User: Which surface of LfgN, from Enterovibrio, does this minibinder cover?

Target: MAPNATQLIQYFLQTVSHDIKHYEQLLDLLKRQRVLYVSFDAVALQENLAAQQPLLNTLKTSSRQRQDCLKQLGLEDSNRGVSRLQNALPSALKKKAMVQWDSLQRLVEQCQQYNNDNGQVSASFHEMISGVIKPAADIYHEQP

Starting binder: SILKKLMSKMKEVTLSVSSEEEKKEVHENAKGFEDLLNKIENGEAGEEDLEEAKQKFEERLEVGEEAKKLKNFFSGD

Predicted starting complex, target first:
């Protein structure tokens, strides 16, 4: 039996609550990743990257599930559509849902910033190491 | 030495994006590299130590390729 509107809204809010926790875990890994780039032993860094993958997979799935919920409710896949979903809630629940959505968006932005910075550090390392240990042509011109 | 200059630049790049709390960890985590490179510069190391240092830098190239996959999560999807 297809879910009714109440079930879709409840599911949407549940994924937001769960994803706040998943993004907090990802943020911790991204912060740790940064300092591990300079560590002597690469094992901890390799383990860190491996731990990120299942979190990213879960977050991709939950994001698609929220998009599907909005679509089934006839709402735009946008902050406007989410606001309309929230406006259907009783006042106390609406306030909580708005706070959680804002927290989720802030965590996404933090993770994006850390990931972007970590990527820039890694790219700089590749350039610098190749200039000293491997000729520069190996990194950007290496053939399969 | 060239390897010490390399490590110093790598540390500097990492510090430039780090919070004050993260900078403490960067300094601590860099000690392994710095200790080995100091040993090499001071003439206290054999050929195996130089090869180990090169291997550790090369490991960073390999991990960098794996990290590229994670970057696409925020950019391509």
């Amino acid at each position: 039996m297809a879910p009714n509107a109440t079930q879709l809204i409840q599911y949407f809010l549940q994924t937001v609550s769960h994803d706040i926790k998943h993004y907090e875990q990802l943020l911790d890994l991204l912060k740790r990743q940064r300092v591990l780039y300079v560590s002597f032993d690469a094992v901890a860094l390799q383990e860190n990257l491996a731990a990120q993958q299942p979190l990213l997979n879960t977050l991709k799935t939950s994001s698609r599930q929220r998009q599907d919920c909005l679509k089934q409710l006839g709402l735009e896949d946008s902050n406007r559509g989410v606001s309309r979903l929230q406006n259907a809630l009783p006042s106390a629940l609406k306030k909580k849902a708005m706070v959680q959505w804002d927290s989720l968006q802030r965590l996404v932005e933090q993770c994006q910033q850390y990931n972007n910075d970590n990527g820039q550090v890694s790219a700089s390392f590749h350039e610098m190491i190749s200039g000293v240990i491997k000729p520069a042509a190996d990194i950007y011109h290496e053939q399969p | 030495s060239i390897l010490k200059k390399l490590m110093s630049k790598m540390k500097e790049v990492t510090l430039s994006v780090s919070s004050e709390e993260e900078k403490k960890e960067v300094h601590e985590n860099a000690k392994g590299f710095e200790d080995l490179l100091n040993k090499i510069e001071n003439g206290e190391a054999g050929e195996e130590d130089l090869e180990e240092a090169k291997q550790k830098f090369e490991e960073r190239l390999e991990v960098g390729e794996e990290a590229k996959k994670l970057k696409n999560f925020f950019s391509g999807d």

Advisor: Its three helices cover a mostly helical surface, where hydrophobic patches lie among polar and charged side chains. All structures and outcomes here are computed, with each verdict coming from a prediction rather than an experiment. Each candidate is built from and compared with the reference, the best design so far.

User: Binder K11 grazes target V38, while binder V17 meets target R34 and D117. Characterise the effect of K11N+V17F on binding.

Advisor: Unfavourable: predicted binding suffers, so the reference stays. Binder N11 still grazes target V38. The phenylalanine keeps a backbone hydrogen bond to target R34, but lies against D117, Q120 and V121. It may be too bulky here, though neither swap is isolated.

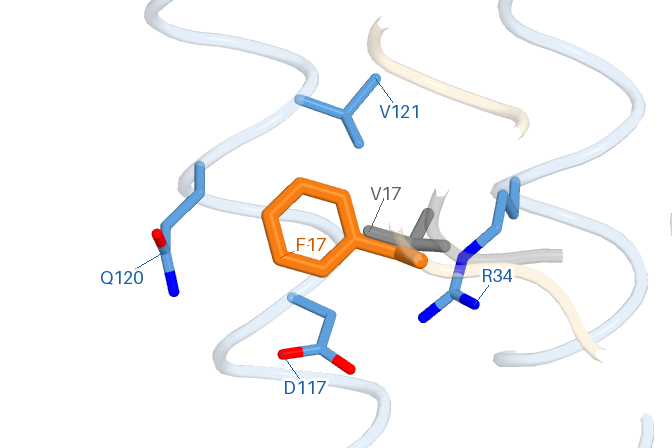
V17F with target R34, D117, Q120 and V121, showing the old side chain in gray, the new in orange and target residues in blue. Throughout, dashed lines are the polar contacts of just the one model drawn; the description keeps to bonds found in a majority of the models.

User: Binder G64, in helix 3, hardly reaches target S122. How does G64L rate?

Advisor: Most likely neutral for predicted binding, so it is not kept. Leucine reaches target Y37, S122, F125 and H126, but binder helix 2 loses contacts with target V35, V38 and S39, which may cancel the gain.

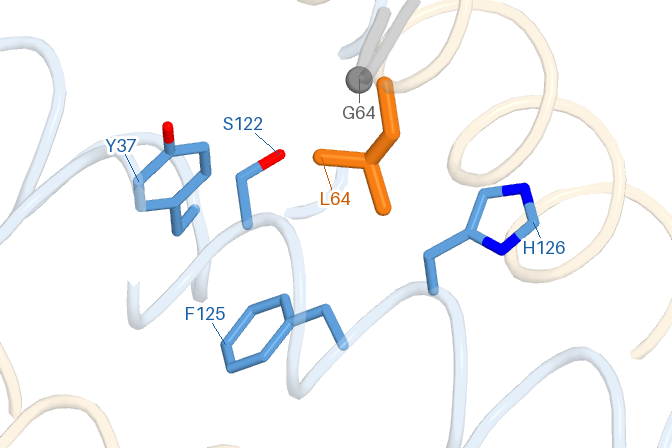
G64L with target Y37, S122, F125 and H126.

User: Binder F33 rests against target V38, S39 and F40, and binder L61 against target H126 and I129. Is binding better with F33S+L61F?

Advisor: No, it is predicted to be far worse, and both are dropped. The binder cannot be placed reliably, so its new contacts are unknown. Serine may remove important hydrophobic cover, or the added phenylalanine may crowd its site.

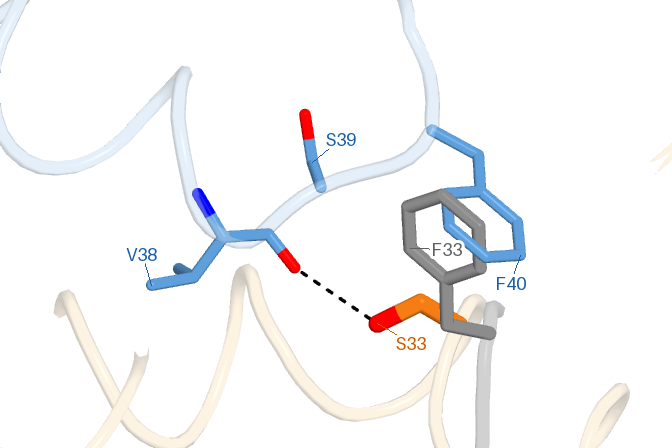
F33S with target V38, S39 and F40.

User: Binder L36 touches target F40. Binder R60 hydrogen-bonds to the backbone of target Y37, S39 and F40, and touches A42 and I129. What effect does L36V+R60M have?

Advisor: A favourable one: predicted binding improves, and this becomes the reference. Binder V36 has no lasting contact, while M60 nestles among target Y37, F40, L45 and F125. A flexible nonpolar chain probably suits this pocket better than a buried charge, although the swaps cannot be credited separately.

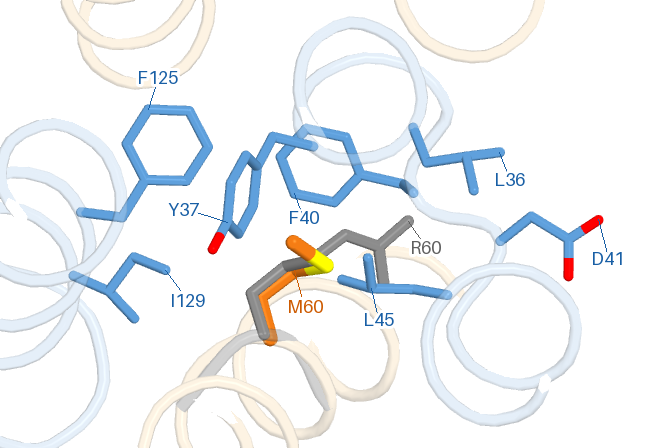
R60M with target Y37, F40, L45 and F125.

User: Binder V13, in helix 1, contacts target V121, S124 and M128. Rate V13P.

Advisor: Most likely very harmful to predicted binding, so valine stays. Proline only brushes target R34, the binder shifts, and binder L6 loses target I129 and V132. Lacking a backbone amide hydrogen, proline probably disrupts the helix.

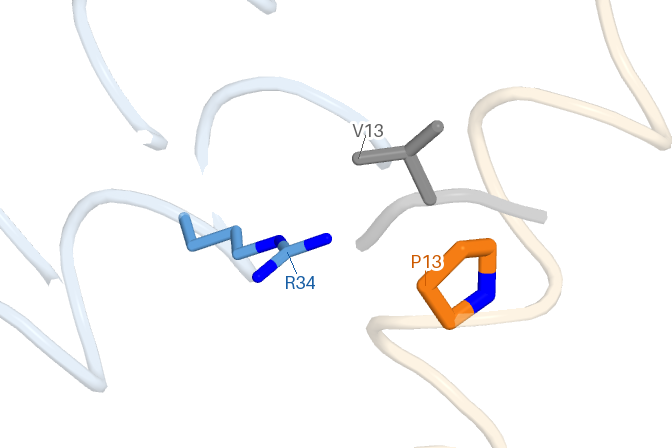
V13P with target R34, the old binder overlaid on the new pose.

User: Binder G64 still just skims target S122. Does the current reference bind better with G64L?

Advisor: Yes, better in the prediction, and the swap is carried forward. Leucine again meets target Y37, S122, F125 and H126. The difference is the L36V+R60M background: leucine may now form a hydrophobic cluster with binder M60, and the helix 2 contacts it cost earlier are already gone.

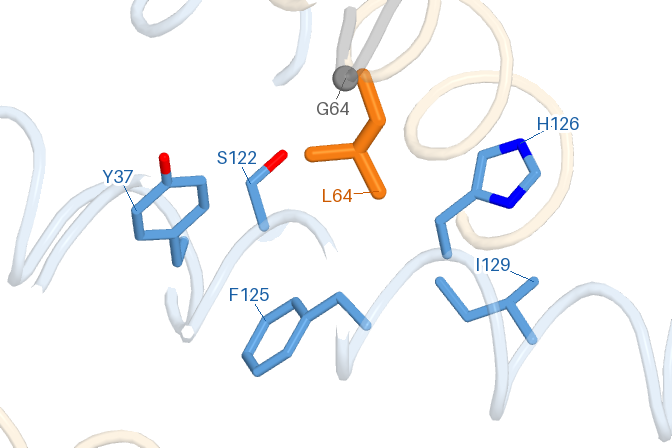
G64L with target Y37, S122, F125, H126 and I129.

User: Binder E58 touches target I133, and binder F73 touches target K60. Characterise E58V+F73K.

Advisor: Neutral: predicted binding is essentially unaltered, and neither is kept. Valine scarcely reaches target I133, and lysine finds no stable partner, suggesting that the original contacts contribute little.

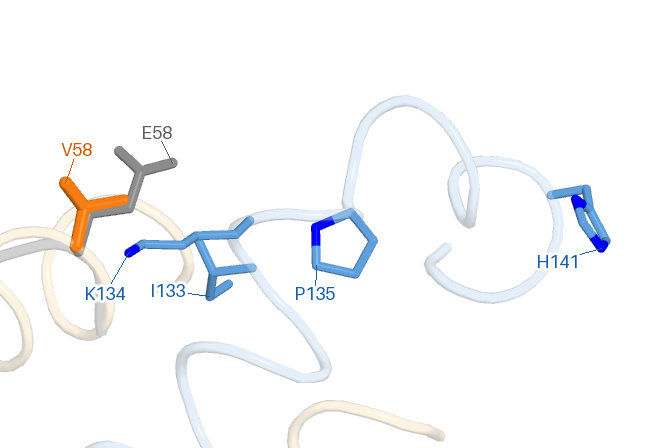
E58V with target I133, K134, P135 and H141.

User: Binder L50 has no regular target partner, while binder F74 meets target L56 and N115. Rate L50I+F74M.

Advisor: Most likely neutral, as modelled, so the reference stands. Isoleucine stays out of contact, and methionine reaches target L26, C111 and N115. Another long hydrophobic chain can apparently replace the ring.

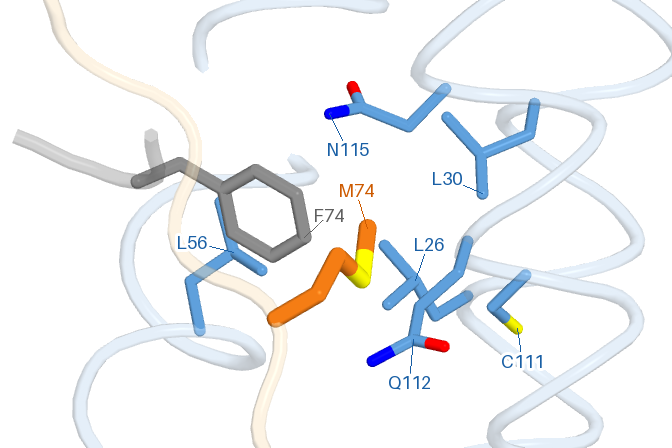
F74M with target L26, L56, C111 and N115, the old binder overlaid on the new pose.

User: Binder V26, in helix 2, sits against target V38. Is binding better with V26G?

Advisor: No, it is predicted to be worse, so valine remains. Glycine only skims target V35 and V38, and binder M7 loses target V38 and F40. Removing the side chain probably leaves a gap and loosens the helix.

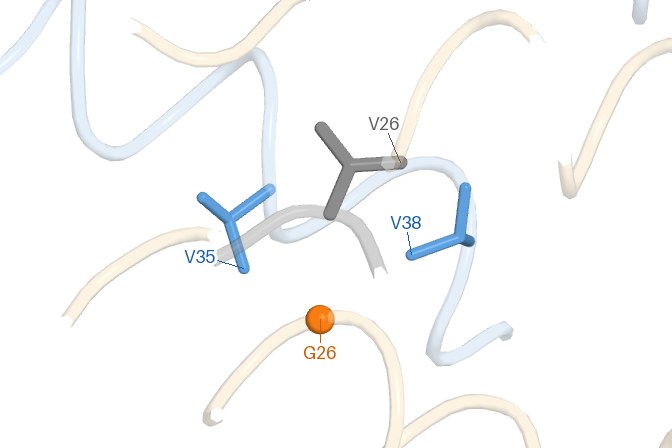
V26G with target V35 and V38.

User: Binder E25 grazes target V35, and binder E65 hydrogen-bonds to target H126. Characterise E25R+E65L.

Advisor: Very unfavourable: predicted binding suffers greatly, and both are discarded. Arginine lands near target R32, leucine touches target H126 without the hydrogen bond, and the binder shifts. Charge repulsion, the lost bond or both could be responsible.

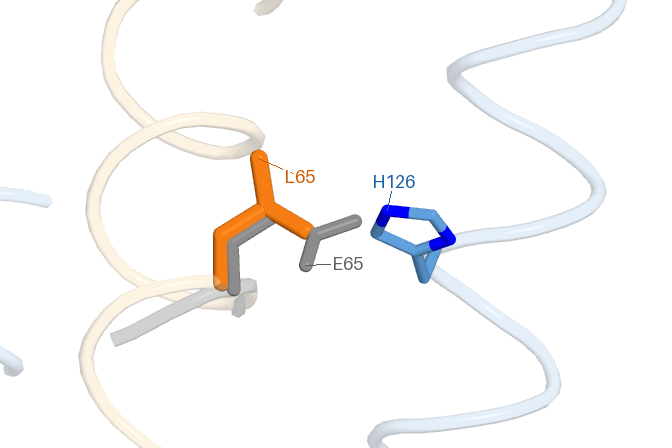
E65L with target H126.

User: Binder K68 brushes target H126, and binder K71 hydrogen-bonds to target Q52 and N115. Rate K68I+K71W.

Advisor: Most likely beneficial to predicted binding, and this candidate becomes the reference. Isoleucine fits against target S122, A123 and H126, while tryptophan covers target N115, G119 and Q120. Together they plausibly seat binder helix 3 more snugly along this target helix.

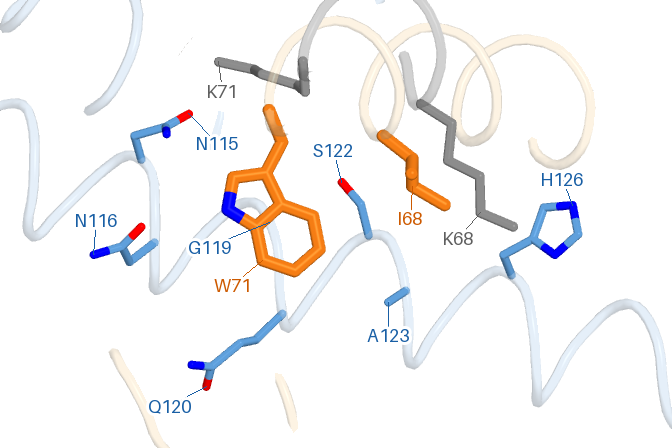
K68I+K71W with target N115, G119, Q120, S122, A123 and H126.

User: Binder F57 contacts target F40, I129 and I133, and binder W71 covers target N115, G119 and Q120. Is binding better with F57L+W71N?

Advisor: No, it is modelled as about the same, and neither is adopted. Leucine keeps the same partners, while asparagine hydrogen-bonds to target N115 and touches G119. Neither ring seems essential, perhaps because polar bonding compensates for the lost bulk.

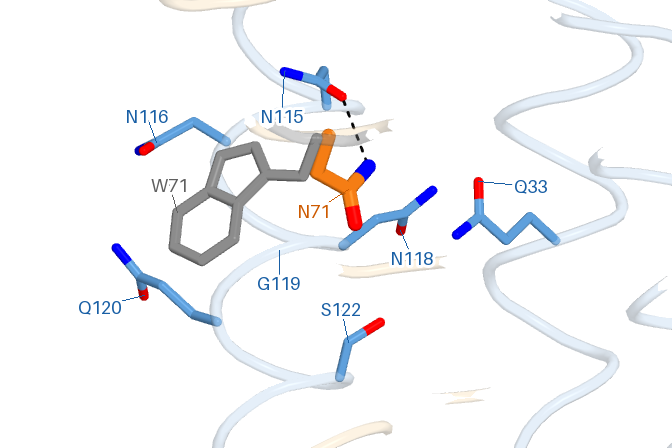
W71N with target N115, G119 and Q120.

User: Binder I68 meets target S122, A123 and H126, and binder F74 sits among target L26, L56, C111, Q112 and N115. Characterise I68H+F74L.

Advisor: Unfavourable: computed binding weakens, so the reference holds. Neither new side chain maintains contact. Histidine may be too polar for its patch and leucine too short for its pocket, but their shares are unresolved.

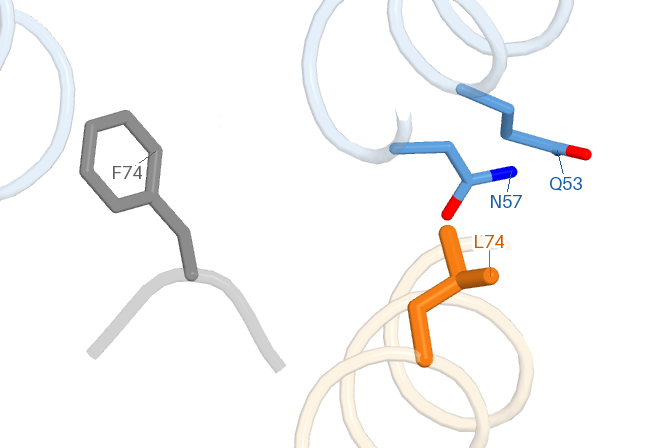
F74L with target Q53 and N57, the old binder overlaid on the new pose.

User: Binder V13 now touches target V121 and F125, and binder V26 touches target V38. Rate V13L+V26I.

Advisor: Most likely neutral in the prediction, so both valines stay. The replacements keep those partners, with leucine adding target M128 and isoleucine adding target V35. Both sites seem to accept slightly larger hydrophobic chains without rewarding them.

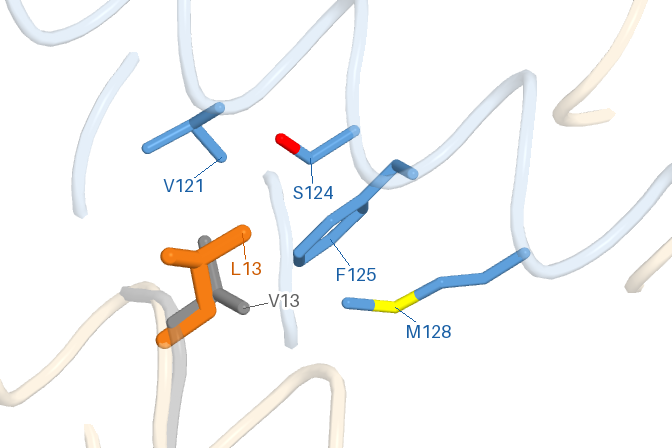
V13L with target V121, S124, F125 and M128.

User: Binder I2 contacts target V132, and binder L3 grazes target I133. Does I2T+L3I bind better?

Advisor: No, predicted binding is about the same, and the pair is left behind. Neither replacement holds a contact, suggesting that the tip of helix 1 matters little.

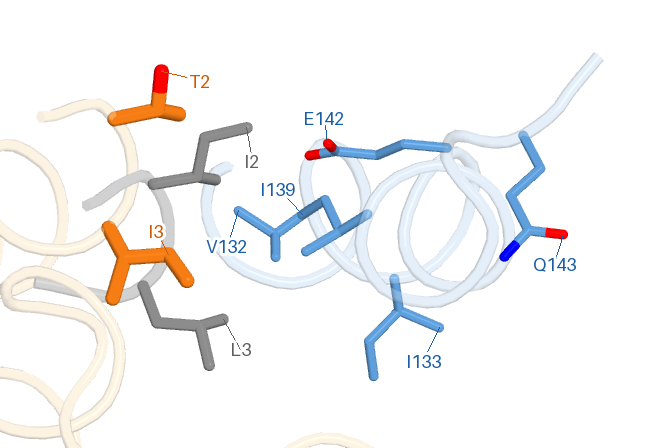
I2T+L3I with target V132, I133 and I139.

User: Binder N29, in helix 2, lies against target V35. Characterise N29S.

Advisor: Neutral: predicted binding is unchanged, as is the reference. Serine still touches target V35 and adds a hydrogen bond to its backbone, which may merely replace one with water.

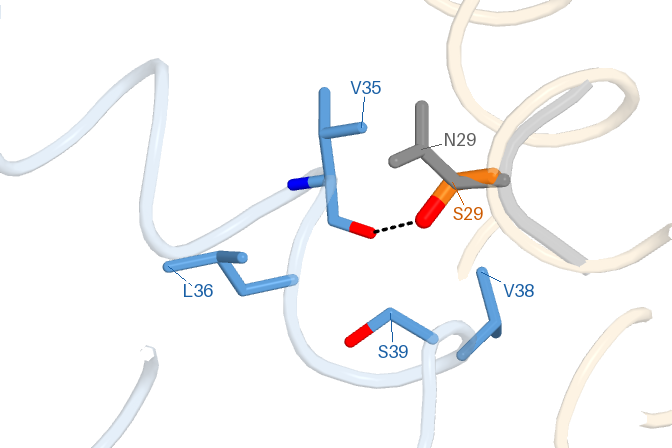
N29S with target V35, L36, V38 and S39.

User: Binder I2 touches target V132, and binder I68 touches target S122, A123 and H126. Rate I2E+I68E.

Advisor: Most likely harmful to predicted binding, so neither is kept. Binder E2 still reaches target V132, but binder E68 disengages. Since position 2 tolerates threonine in another candidate, a charge at 68 is the likelier cause.

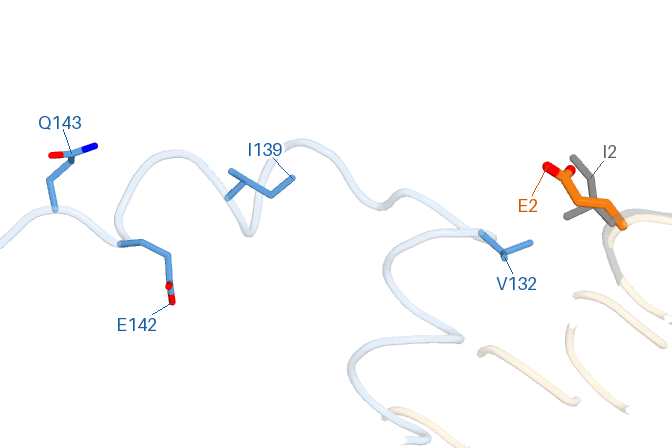
I2E with target V132, I139, E142 and Q143.

User: Which design is best overall?

Advisor: The one carrying L36V+R60M+G64L+K68I+K71W. Its predicted binding is far better than the starting binder's, and its interface is modelled with confidence.

Final binder: SILKKLMSKMKEVTLSVSSEEEKKEVHENAKGFEDVLNKIENGEAGEEDLEEAKQKFEEMLEVLEEAIKLWNFFSGD

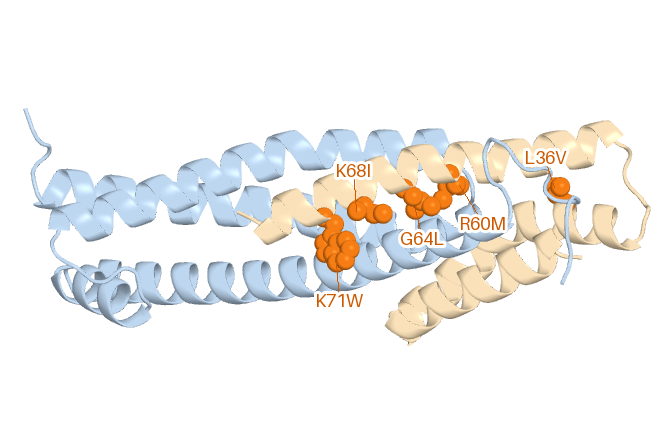
The final complex, with the target pale blue, the binder pale orange and side chains that differ from the start as orange spheres.

User: What does this target want from a binder?

Advisor: The predictions favour a continuous hydrophobic face on binder helix 3. That means a flexible nonpolar M60 among target Y37, F40 and L45, an aliphatic L64 against target F125 and H126, and I68 over target S122 and A123. Context matters, since L64 helps only once L36V+R60M is present. In paired swaps, binder position 57 accepts phenylalanine or leucine, 71 tryptophan or asparagine, and 74 phenylalanine or methionine.

On the other helices, they favour aliphatic chains at binder 13 and 26, and keeping binder F33 against target F40. Binder L6 and M10 cover target M128 and I129, and binder E22 forms a salt bridge with target R34, though no swap tests these.

The predictions argue against proline at binder 13 and glycine at 26. Less certainly, because the swaps come in pairs, they disfavour aromatic bulk at 17 or 61, serine at 33, histidine or glutamate at 68, leucine at 74, a positive charge near target R32, and losing binder E65's hydrogen bond to target H126.